# A nanobody against a Flavobacteriales single-stranded DNA-binding protein

The starting design is a nanobody modelled against a helix, neighbouring strands and the C-terminal loop of a single-stranded DNA-binding protein from Flavobacteriales. Every structure and binding effect described here is computed rather than measured.

Target: MDIIGNIYSREAAEQKTETFRVQKFMLDASYFDNYTQTNRENFLKMQVKNAGIEKLAAIPDGSRVKVFFSIDGGFYDKGDGTKGHAQNLSAFNFEVIKLAENKPATPAAPAPQETDF

Starting nanobody: EVQLVESGGGLVQPGGSLRLSCAASDYTFRINLMGWYRQAPGKGREFVAAITSDGGTRYADSVKGRFTISRDNSKNTVYLQMNSLRAEDTAVYYCAAWLAGPYGWDYWGQGTQVTVSS

Folding the sequences together gives this model.
């Protein structure tokens, strides 16, 4: 699957195991709906794994990209004898349409408005 | 198959300059982004600079203002001009190329050593 949007923000990469790293990022895939003549917000929390972290490092926030991704879902043990479920949008490639300028656009941090999934 | 060949590494004094080159040997694939990464001993691979096919550039904060990436579109060759080199720039420098498309084919060079030492 693919989607076009702008890199909105990114979190720090996390070492989950000795061989598995993950990095979350937000894609702004908002669009203008020509039928209703309104803007439709569409902010997607996505992730990159392992070597994908190096790919994302080359693409600054604000850049316009086509993201190639898969939808991953699975159960995991919570540590209390119960299972949780996680569903992720996993980016495995980017096609850069336009790189943003090379710096953080603002000193102001992005608002921390998130759920844990 | 794309092969990437780096050149231009070597030993240089602090404050010196080097120019790295990276040539892509196979033009059958569409290259969307080319870039440079570096790895110092005992550290992970670190992004340095990247350039798109249309000339957009990005630099890591640690090299901004000292390093300049450029490309020769007719040769699929990318250059890294490194000025005002510091001891912390010592690393193996790797060229990378990312192809357009859904399969995410990544190509990495073998690396070229840059050593900044008095």

Numbering runs sequentially along each chain. The binder's framework residues Tyr37 and Phe47 rest on the target helix at Glu54, Ala57 and Ala58. CDR1 meets target Glu95 and Val96, CDR2 reaches target Pro60 and Leu99, and CDR3 spans target Lys55, Phe68 and the strand around Asn93.

All mutations are in the binder. Each variant is built on and compared with the reference, the best design so far.

## CDR1 and CDR2

Binder Ala50 grazes target Ala58, and binder Gly56 grazes target Leu99. What is the expected effect of p.Ala50Leu + p.Gly56Asp? Binding is expected to diminish sharply. No reliable pose emerges, perhaps because one or both sites lack room for a larger side chain.

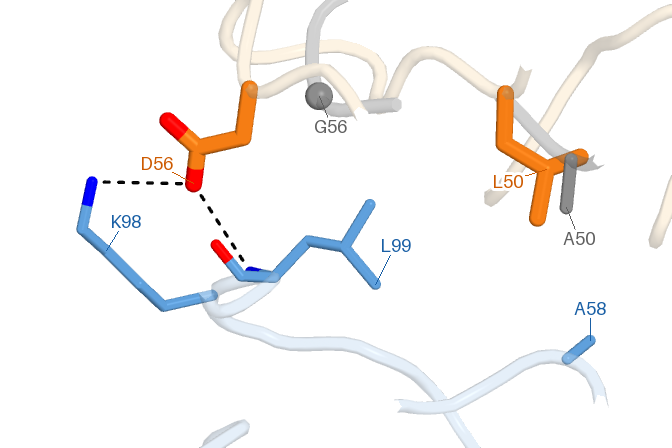
The p.Ala50Leu + p.Gly56Asp sites near target Ala58, Lys98 and Leu99, with old side chains gray, new ones orange and target residues blue. Each close-up shows one of several predicted models, with close polar atoms joined by dashes; the text goes by what most predictions agree on, which may be fewer bonds.

Binder Arg30 forms a salt bridge with target Glu95, while binder Tyr59 has no lasting contact. Would p.Arg30Tyr + p.Tyr59Gly compromise the hold? Probably not; the predicted hold is about the same, and the reference stays. The bridge disappears, but Gly59 makes a backbone hydrogen bond to target Asn102. The bridge may be dispensable, or its loss offset.

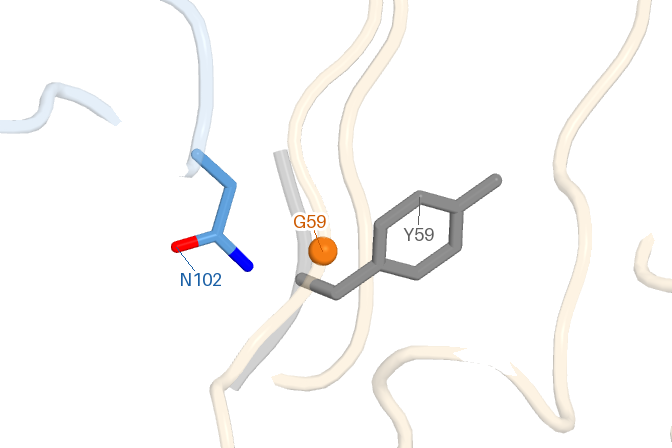
The p.Tyr59Gly site beside target Asn102.

## CDR3 and the CDR2 face

Binder Leu99 makes a backbone hydrogen bond to target Asn93. How does p.Leu99Phe change binding? It greatly boosts predicted binding and becomes the reference. That bond persists, while binder Ala97 gains a backbone hydrogen bond to target Lys55, and binder Trp98 and Trp105 pack against target Ala58 and Gly52, respectively. Binder Asp106 loses its salt bridge to target Lys55. The new ring may act indirectly, settling CDR3 against the helix.

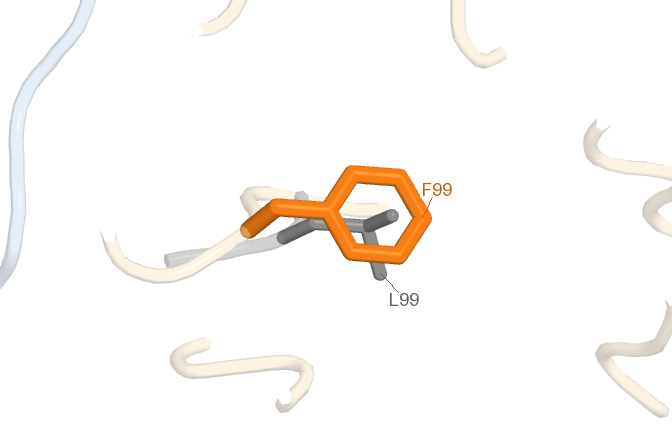
The p.Leu99Phe site, with no target residue close enough to draw.

Binder Thr52 lies against target Leu99, and binder Tyr59 still lacks a steady partner. Is p.Thr52Ser + p.Tyr59Ser a stronger or weaker candidate? Weaker, the prediction suggests. Ser52 touches target Val96 as well as Leu99, but binder Arg30 loses its salt bridge, and binder Ala97 and Phe99 their backbone bonds. The binder may have shifted.

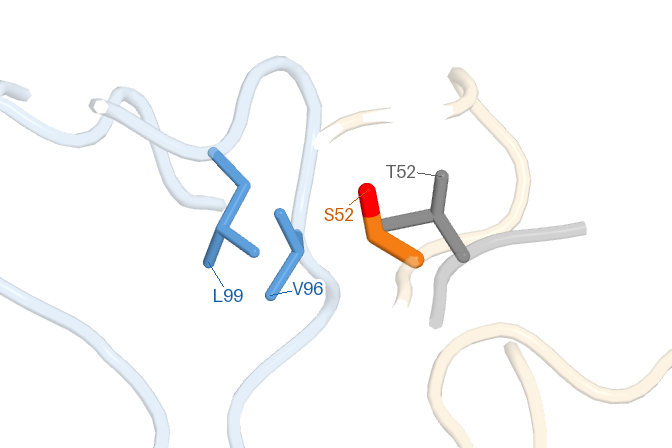
The p.Thr52Ser site with target Val96 and Leu99.

Binder Asp54 has no stable contact, whereas binder Trp98 packs against target Lys55 and Ala58. What should we expect from p.Asp54Asn + p.Trp98Phe? Weaker predicted binding. Asn54 only brushes target Ile97, Phe98 keeps Lys55 but not Ala58, and binder Trp105 loses packing on the helix. The smaller ring may cover the helix less well, though either mutation could be responsible.

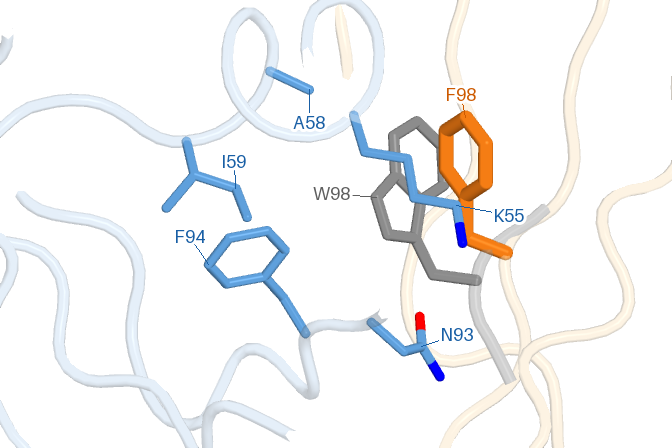
The p.Trp98Phe site among target Lys55, Ala58, Ile59, Asn93 and Phe94.

Binder Arg58 hydrogen-bonds to the backbone of target Ala57 and lies against target Ala58 and Pro60. With binder Trp98 also on the helix, would p.Arg58Trp + p.Trp98Gln loosen the hold? Yes, severely in the prediction, which yields no dependable pose. Changing both helix contacts together may be too disruptive.

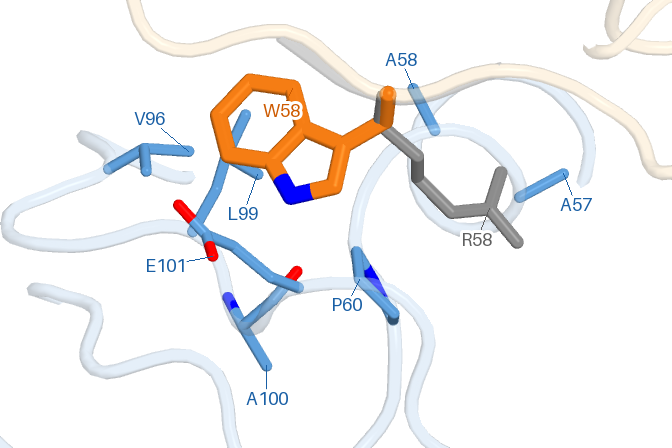
The p.Arg58Trp site near target Ala57, Ala58 and Pro60, with the variant laid onto the earlier pose.

Return to binder Thr52, against target Leu99. What does p.Thr52Ser do alone? It erodes predicted binding. Ser52 again adds target Val96, but binder Ala97 and Phe99 lose their backbone bonds, and binder Trp98 leaves target Ala58. Threonine's methyl group may help maintain this reference's pose.

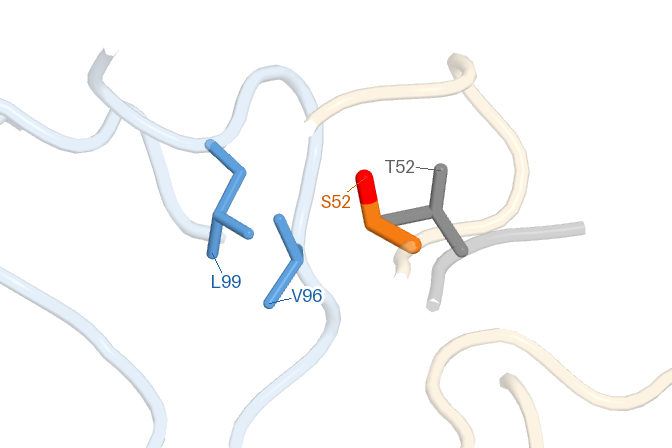
The lone p.Thr52Ser mutation beside target Val96 and Leu99.

Binder Phe99 and Gly101 both make backbone hydrogen bonds to target Asn93, and Gly101 also bonds to target Glu95. Does p.Phe99Trp + p.Gly101Ile make a stronger candidate? It looks far weaker in the model, with no trustworthy pose. Glycine permits close approach and unusual backbone angles, which isoleucine could prevent, but the larger ring may also contribute.

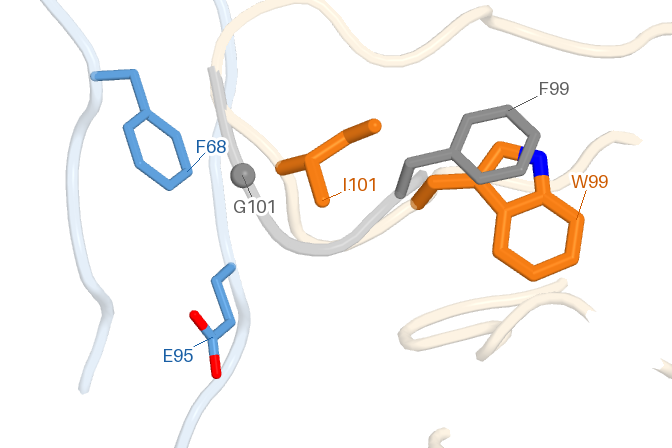
The p.Phe99Trp + p.Gly101Ile sites with target Phe68 and Glu95.

Binder Pro102 nestles against target Phe68 and Phe92. How should p.Pro102Ala affect binding? It is expected to diminish it. Ala102 keeps Phe68 and gains a backbone hydrogen bond to target Asn93, but loses Phe92, while binder Ala97 and Phe99 lose their backbone bonds. Proline probably both covers the aromatic patch and stiffens the loop.

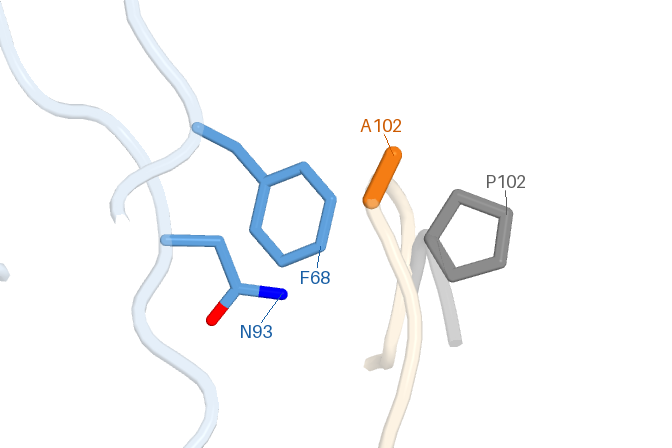
The p.Pro102Ala site by target Phe68 and Asn93, with the old binder laid onto the new pose.

Binder Asp54 has no persistent target partner. Would p.Asp54Asn alone compromise the hold? Yes, the predicted hold suffers greatly, and no reliable pose is found. The contacts explain neither this nor why the mutation did less harm alongside p.Trp98Phe.

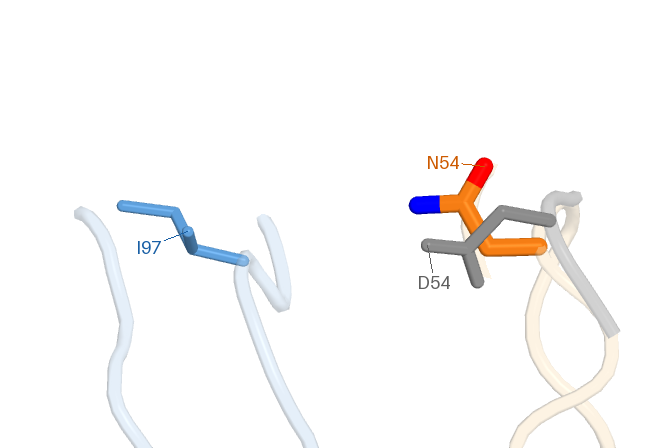
The p.Asp54Asn site near target Ile97.

Binder Trp105 packs against target Ala51, Gly52, Lys55 and Phe92 through Phe94, with a backbone bond to Lys55, beside binder Trp98 on the helix. How does p.Trp98Tyr + p.Trp105Met change binding? It badly erodes predicted binding. Tyr98 retains only target Lys55, and Met105 finds no steady contact. The broad tryptophan rings probably fill the space between helix and strand better.

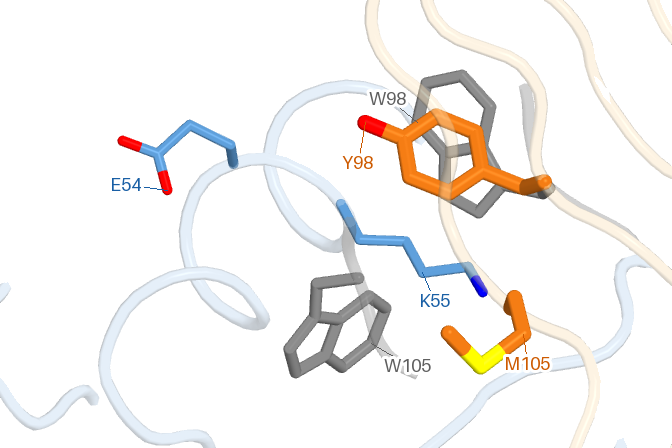
The p.Trp98Tyr + p.Trp105Met sites near target Glu54 and Lys55, with the old binder laid onto the new pose.

Binder Ala50 skims target Ala58, and binder Arg58 contacts target Ala57, Ala58 and Pro60. Would p.Ala50Phe + p.Arg58Gln be stronger or weaker? Far weaker, by prediction, with no convincing pose. Crowding at position 50 would fit the earlier leucine result, although neither variant isolates it.

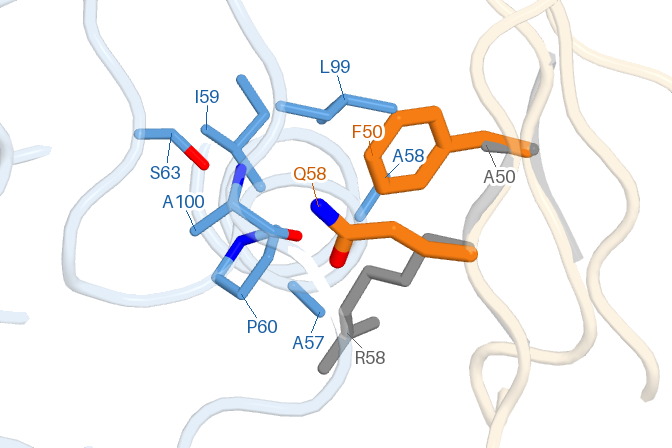
The p.Ala50Phe + p.Arg58Gln sites near target Ala57, Ala58 and Pro60, with the variant laid onto the earlier pose.

Binder Thr52 touches target Leu99, and binder Arg58 reaches from target Ala57 to Pro60. What is the likely effect of p.Thr52Ser + p.Arg58Tyr? It is expected to enhance binding, and both mutations enter the reference. Tyr58 spreads across target Ala58, Pro60, Leu99 and Asn102. Binder Leu33 gains target Val96 and Leu99, and binder Arg45 forms a salt bridge with target Glu54, although binder Ala97 and Phe99 lose their backbone bonds. Since Ser52 alone was unfavorable, the tyrosine ring probably supplies the gain, possibly in cooperation with the serine.

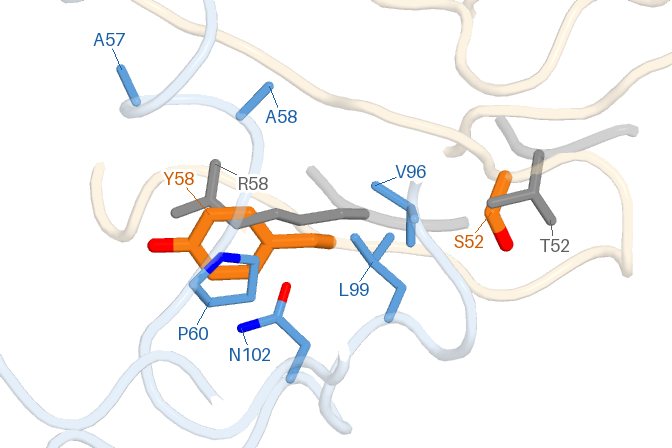
The p.Thr52Ser + p.Arg58Tyr sites with target Ala58, Pro60, Val96, Leu99 and Asn102.

## Along the target's strand and C-terminal loop

Binder Phe99 and Tyr103 now only brush target Asn93. Would p.Phe99Glu + p.Tyr103Gly weaken the hold? Unlikely; the predicted hold tightens, and this variant becomes the reference. Glu99 restores the backbone bond to target Asn93, while Gly103 has no steady contact and binder Gly101 loses its bond to target Glu95. The benefit may come from loop shape, but cannot be assigned to either mutation.

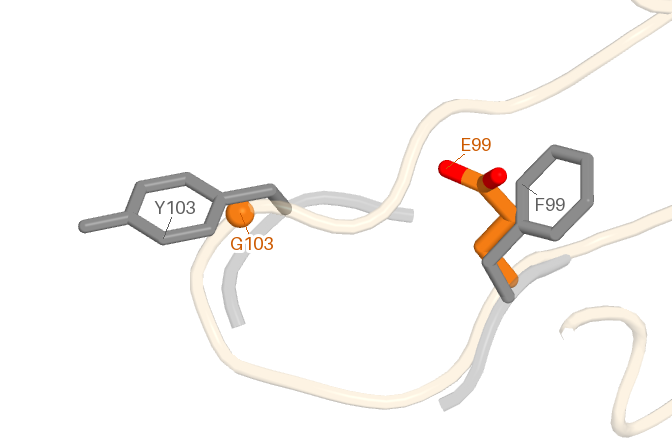
The p.Phe99Glu + p.Tyr103Gly sites, with no target residue close enough to draw.

Binder Thr57 makes a backbone hydrogen bond to target Glu101. What does p.Thr57Tyr do? It reduces predicted binding. Tyr57 packs against Glu101 without that bond, and binder Arg45 loses its salt bridge to target Glu54. Packing seems a poor substitute for the backbone pairing.

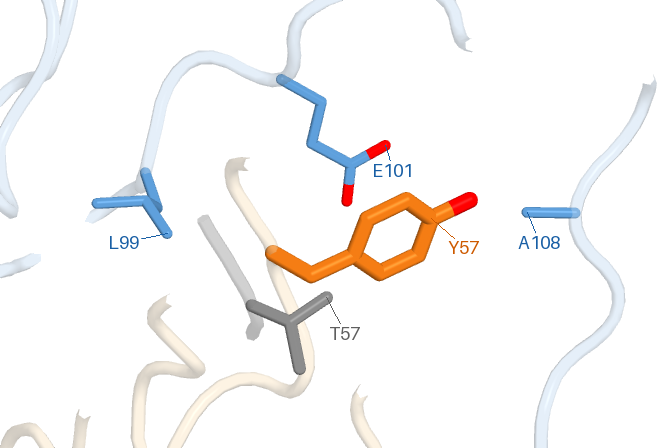
The p.Thr57Tyr site near target Leu99 and Glu101.

Binder Ser52 rests on target Leu99, and binder Ala100 on target Glu95. Is p.Ser52Thr + p.Ala100Ser a stronger or weaker candidate? Much weaker, the model suggests. Both positions keep their partners and Thr52 adds target Val96, but binder Leu33 loses target Ile59 and Leu99. Threonine may no longer fit with Tyr58 present, or serine may disturb the strand contact.

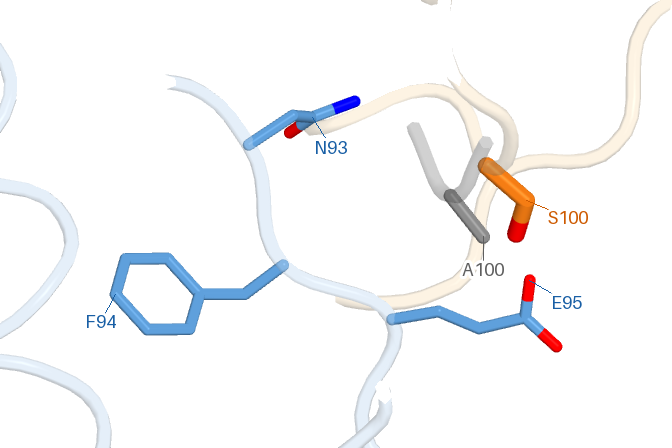
The p.Ala100Ser site against target Asn93, Phe94 and Glu95.

Binder Trp98 lies on target Lys55 and Ala58. What effect should p.Trp98Asp have? Binding is expected to fall steeply, and no credible pose remains. Although aspartate could attract lysine, this site apparently needs a broad nonpolar surface.

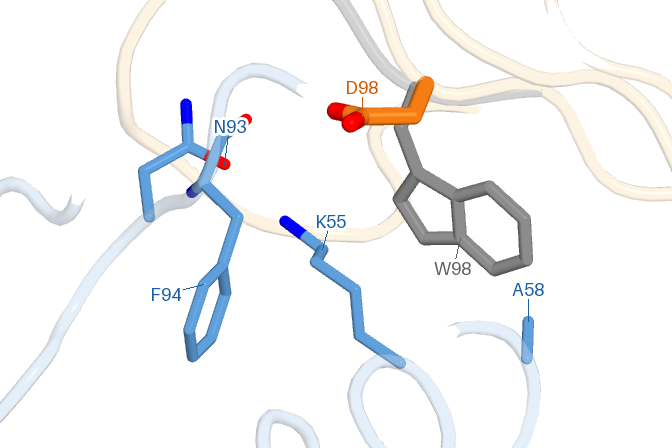
The p.Trp98Asp site near target Lys55 and Ala58, with the variant laid onto the earlier pose.

Binder Ala50 lightly touches target Ala58 and Leu99. Would p.Ala50Ser compromise the hold? Probably not; the predicted hold is about the same, and the reference stays. Ser50 hydrogen-bonds to the backbone of target Ala58, while binder Leu33 loses target Leu99. A small polar side chain seems to fit without net benefit.

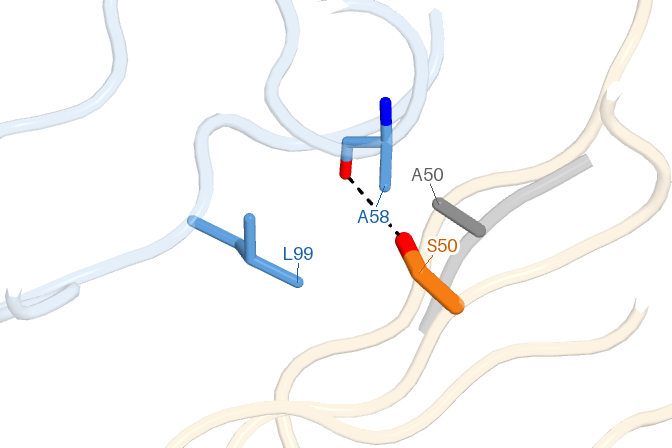
The p.Ala50Ser site beside target Ala58 and Leu99.

Binder Ala100 packs against target Glu95. How does p.Ala100Gly change binding? It sharply erodes predicted binding, leaving no reliable pose. Removing the methyl group probably sacrifices packing and makes the loop too flexible.

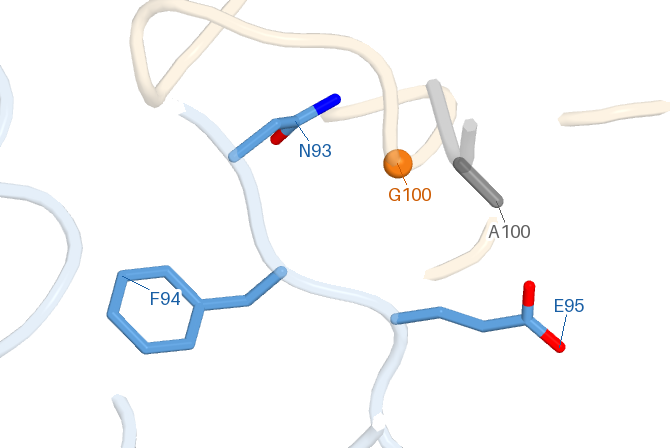
The p.Ala100Gly site near target Asn93, Phe94 and Glu95, with the variant laid onto the earlier pose.

## What this target wants

The best design carries p.Thr52Ser + p.Arg58Tyr + p.Leu99Glu + p.Tyr103Gly. Its modelled interface is confident, and its predicted binding is far better than the start's.

Its sequence: EVQLVESGGGLVQPGGSLRLSCAASDYTFRINLMGWYRQAPGKGREFVAAISSDGGTYYADSVKGRFTISRDNSKNTVYLQMNSLRAEDTAVYYCAAWEAGPGGWDYWGQGTQVTVSS

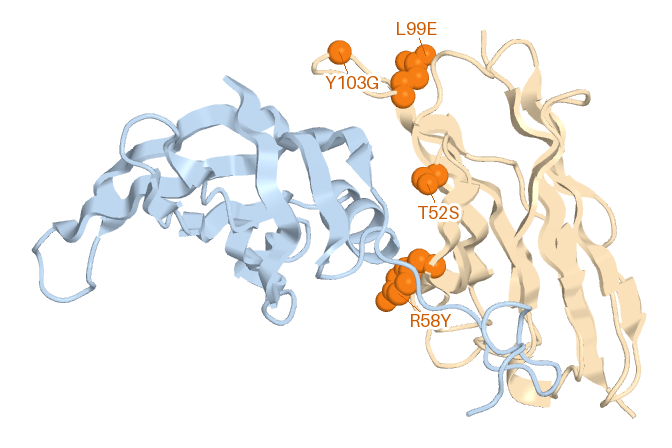
The whole complex, with the target pale blue, the binder pale orange and side chains that differ from the start as orange spheres.

At the target helix, the predictions favor binder Trp98 over target Lys55 and Ala58, supported by binder Tyr37, Phe47 and salt bridges from binder Arg45 and Asp106. Along the strand, they favor backbone bonds from binder positions 99 and 101 to target Asn93, with binder Ala100 against target Glu95 and binder Pro102 on target Phe68 and Phe92. Position 99 seems to matter through loop shape more than side-chain contact.

At the target's C-terminal loop, they favor binder Tyr58, accompanied by Ser52, over target Pro60, Leu99 and Asn102, and binder Thr57 bonded to target Glu101. They favor keeping binder Asp54 and Trp105 too, though neither is among the best design's main contacts. They argue against shrinking Trp98 or replacing Ala100 or Pro102 and, on evidence from paired mutations only, against bulk at binder positions 50 and 101.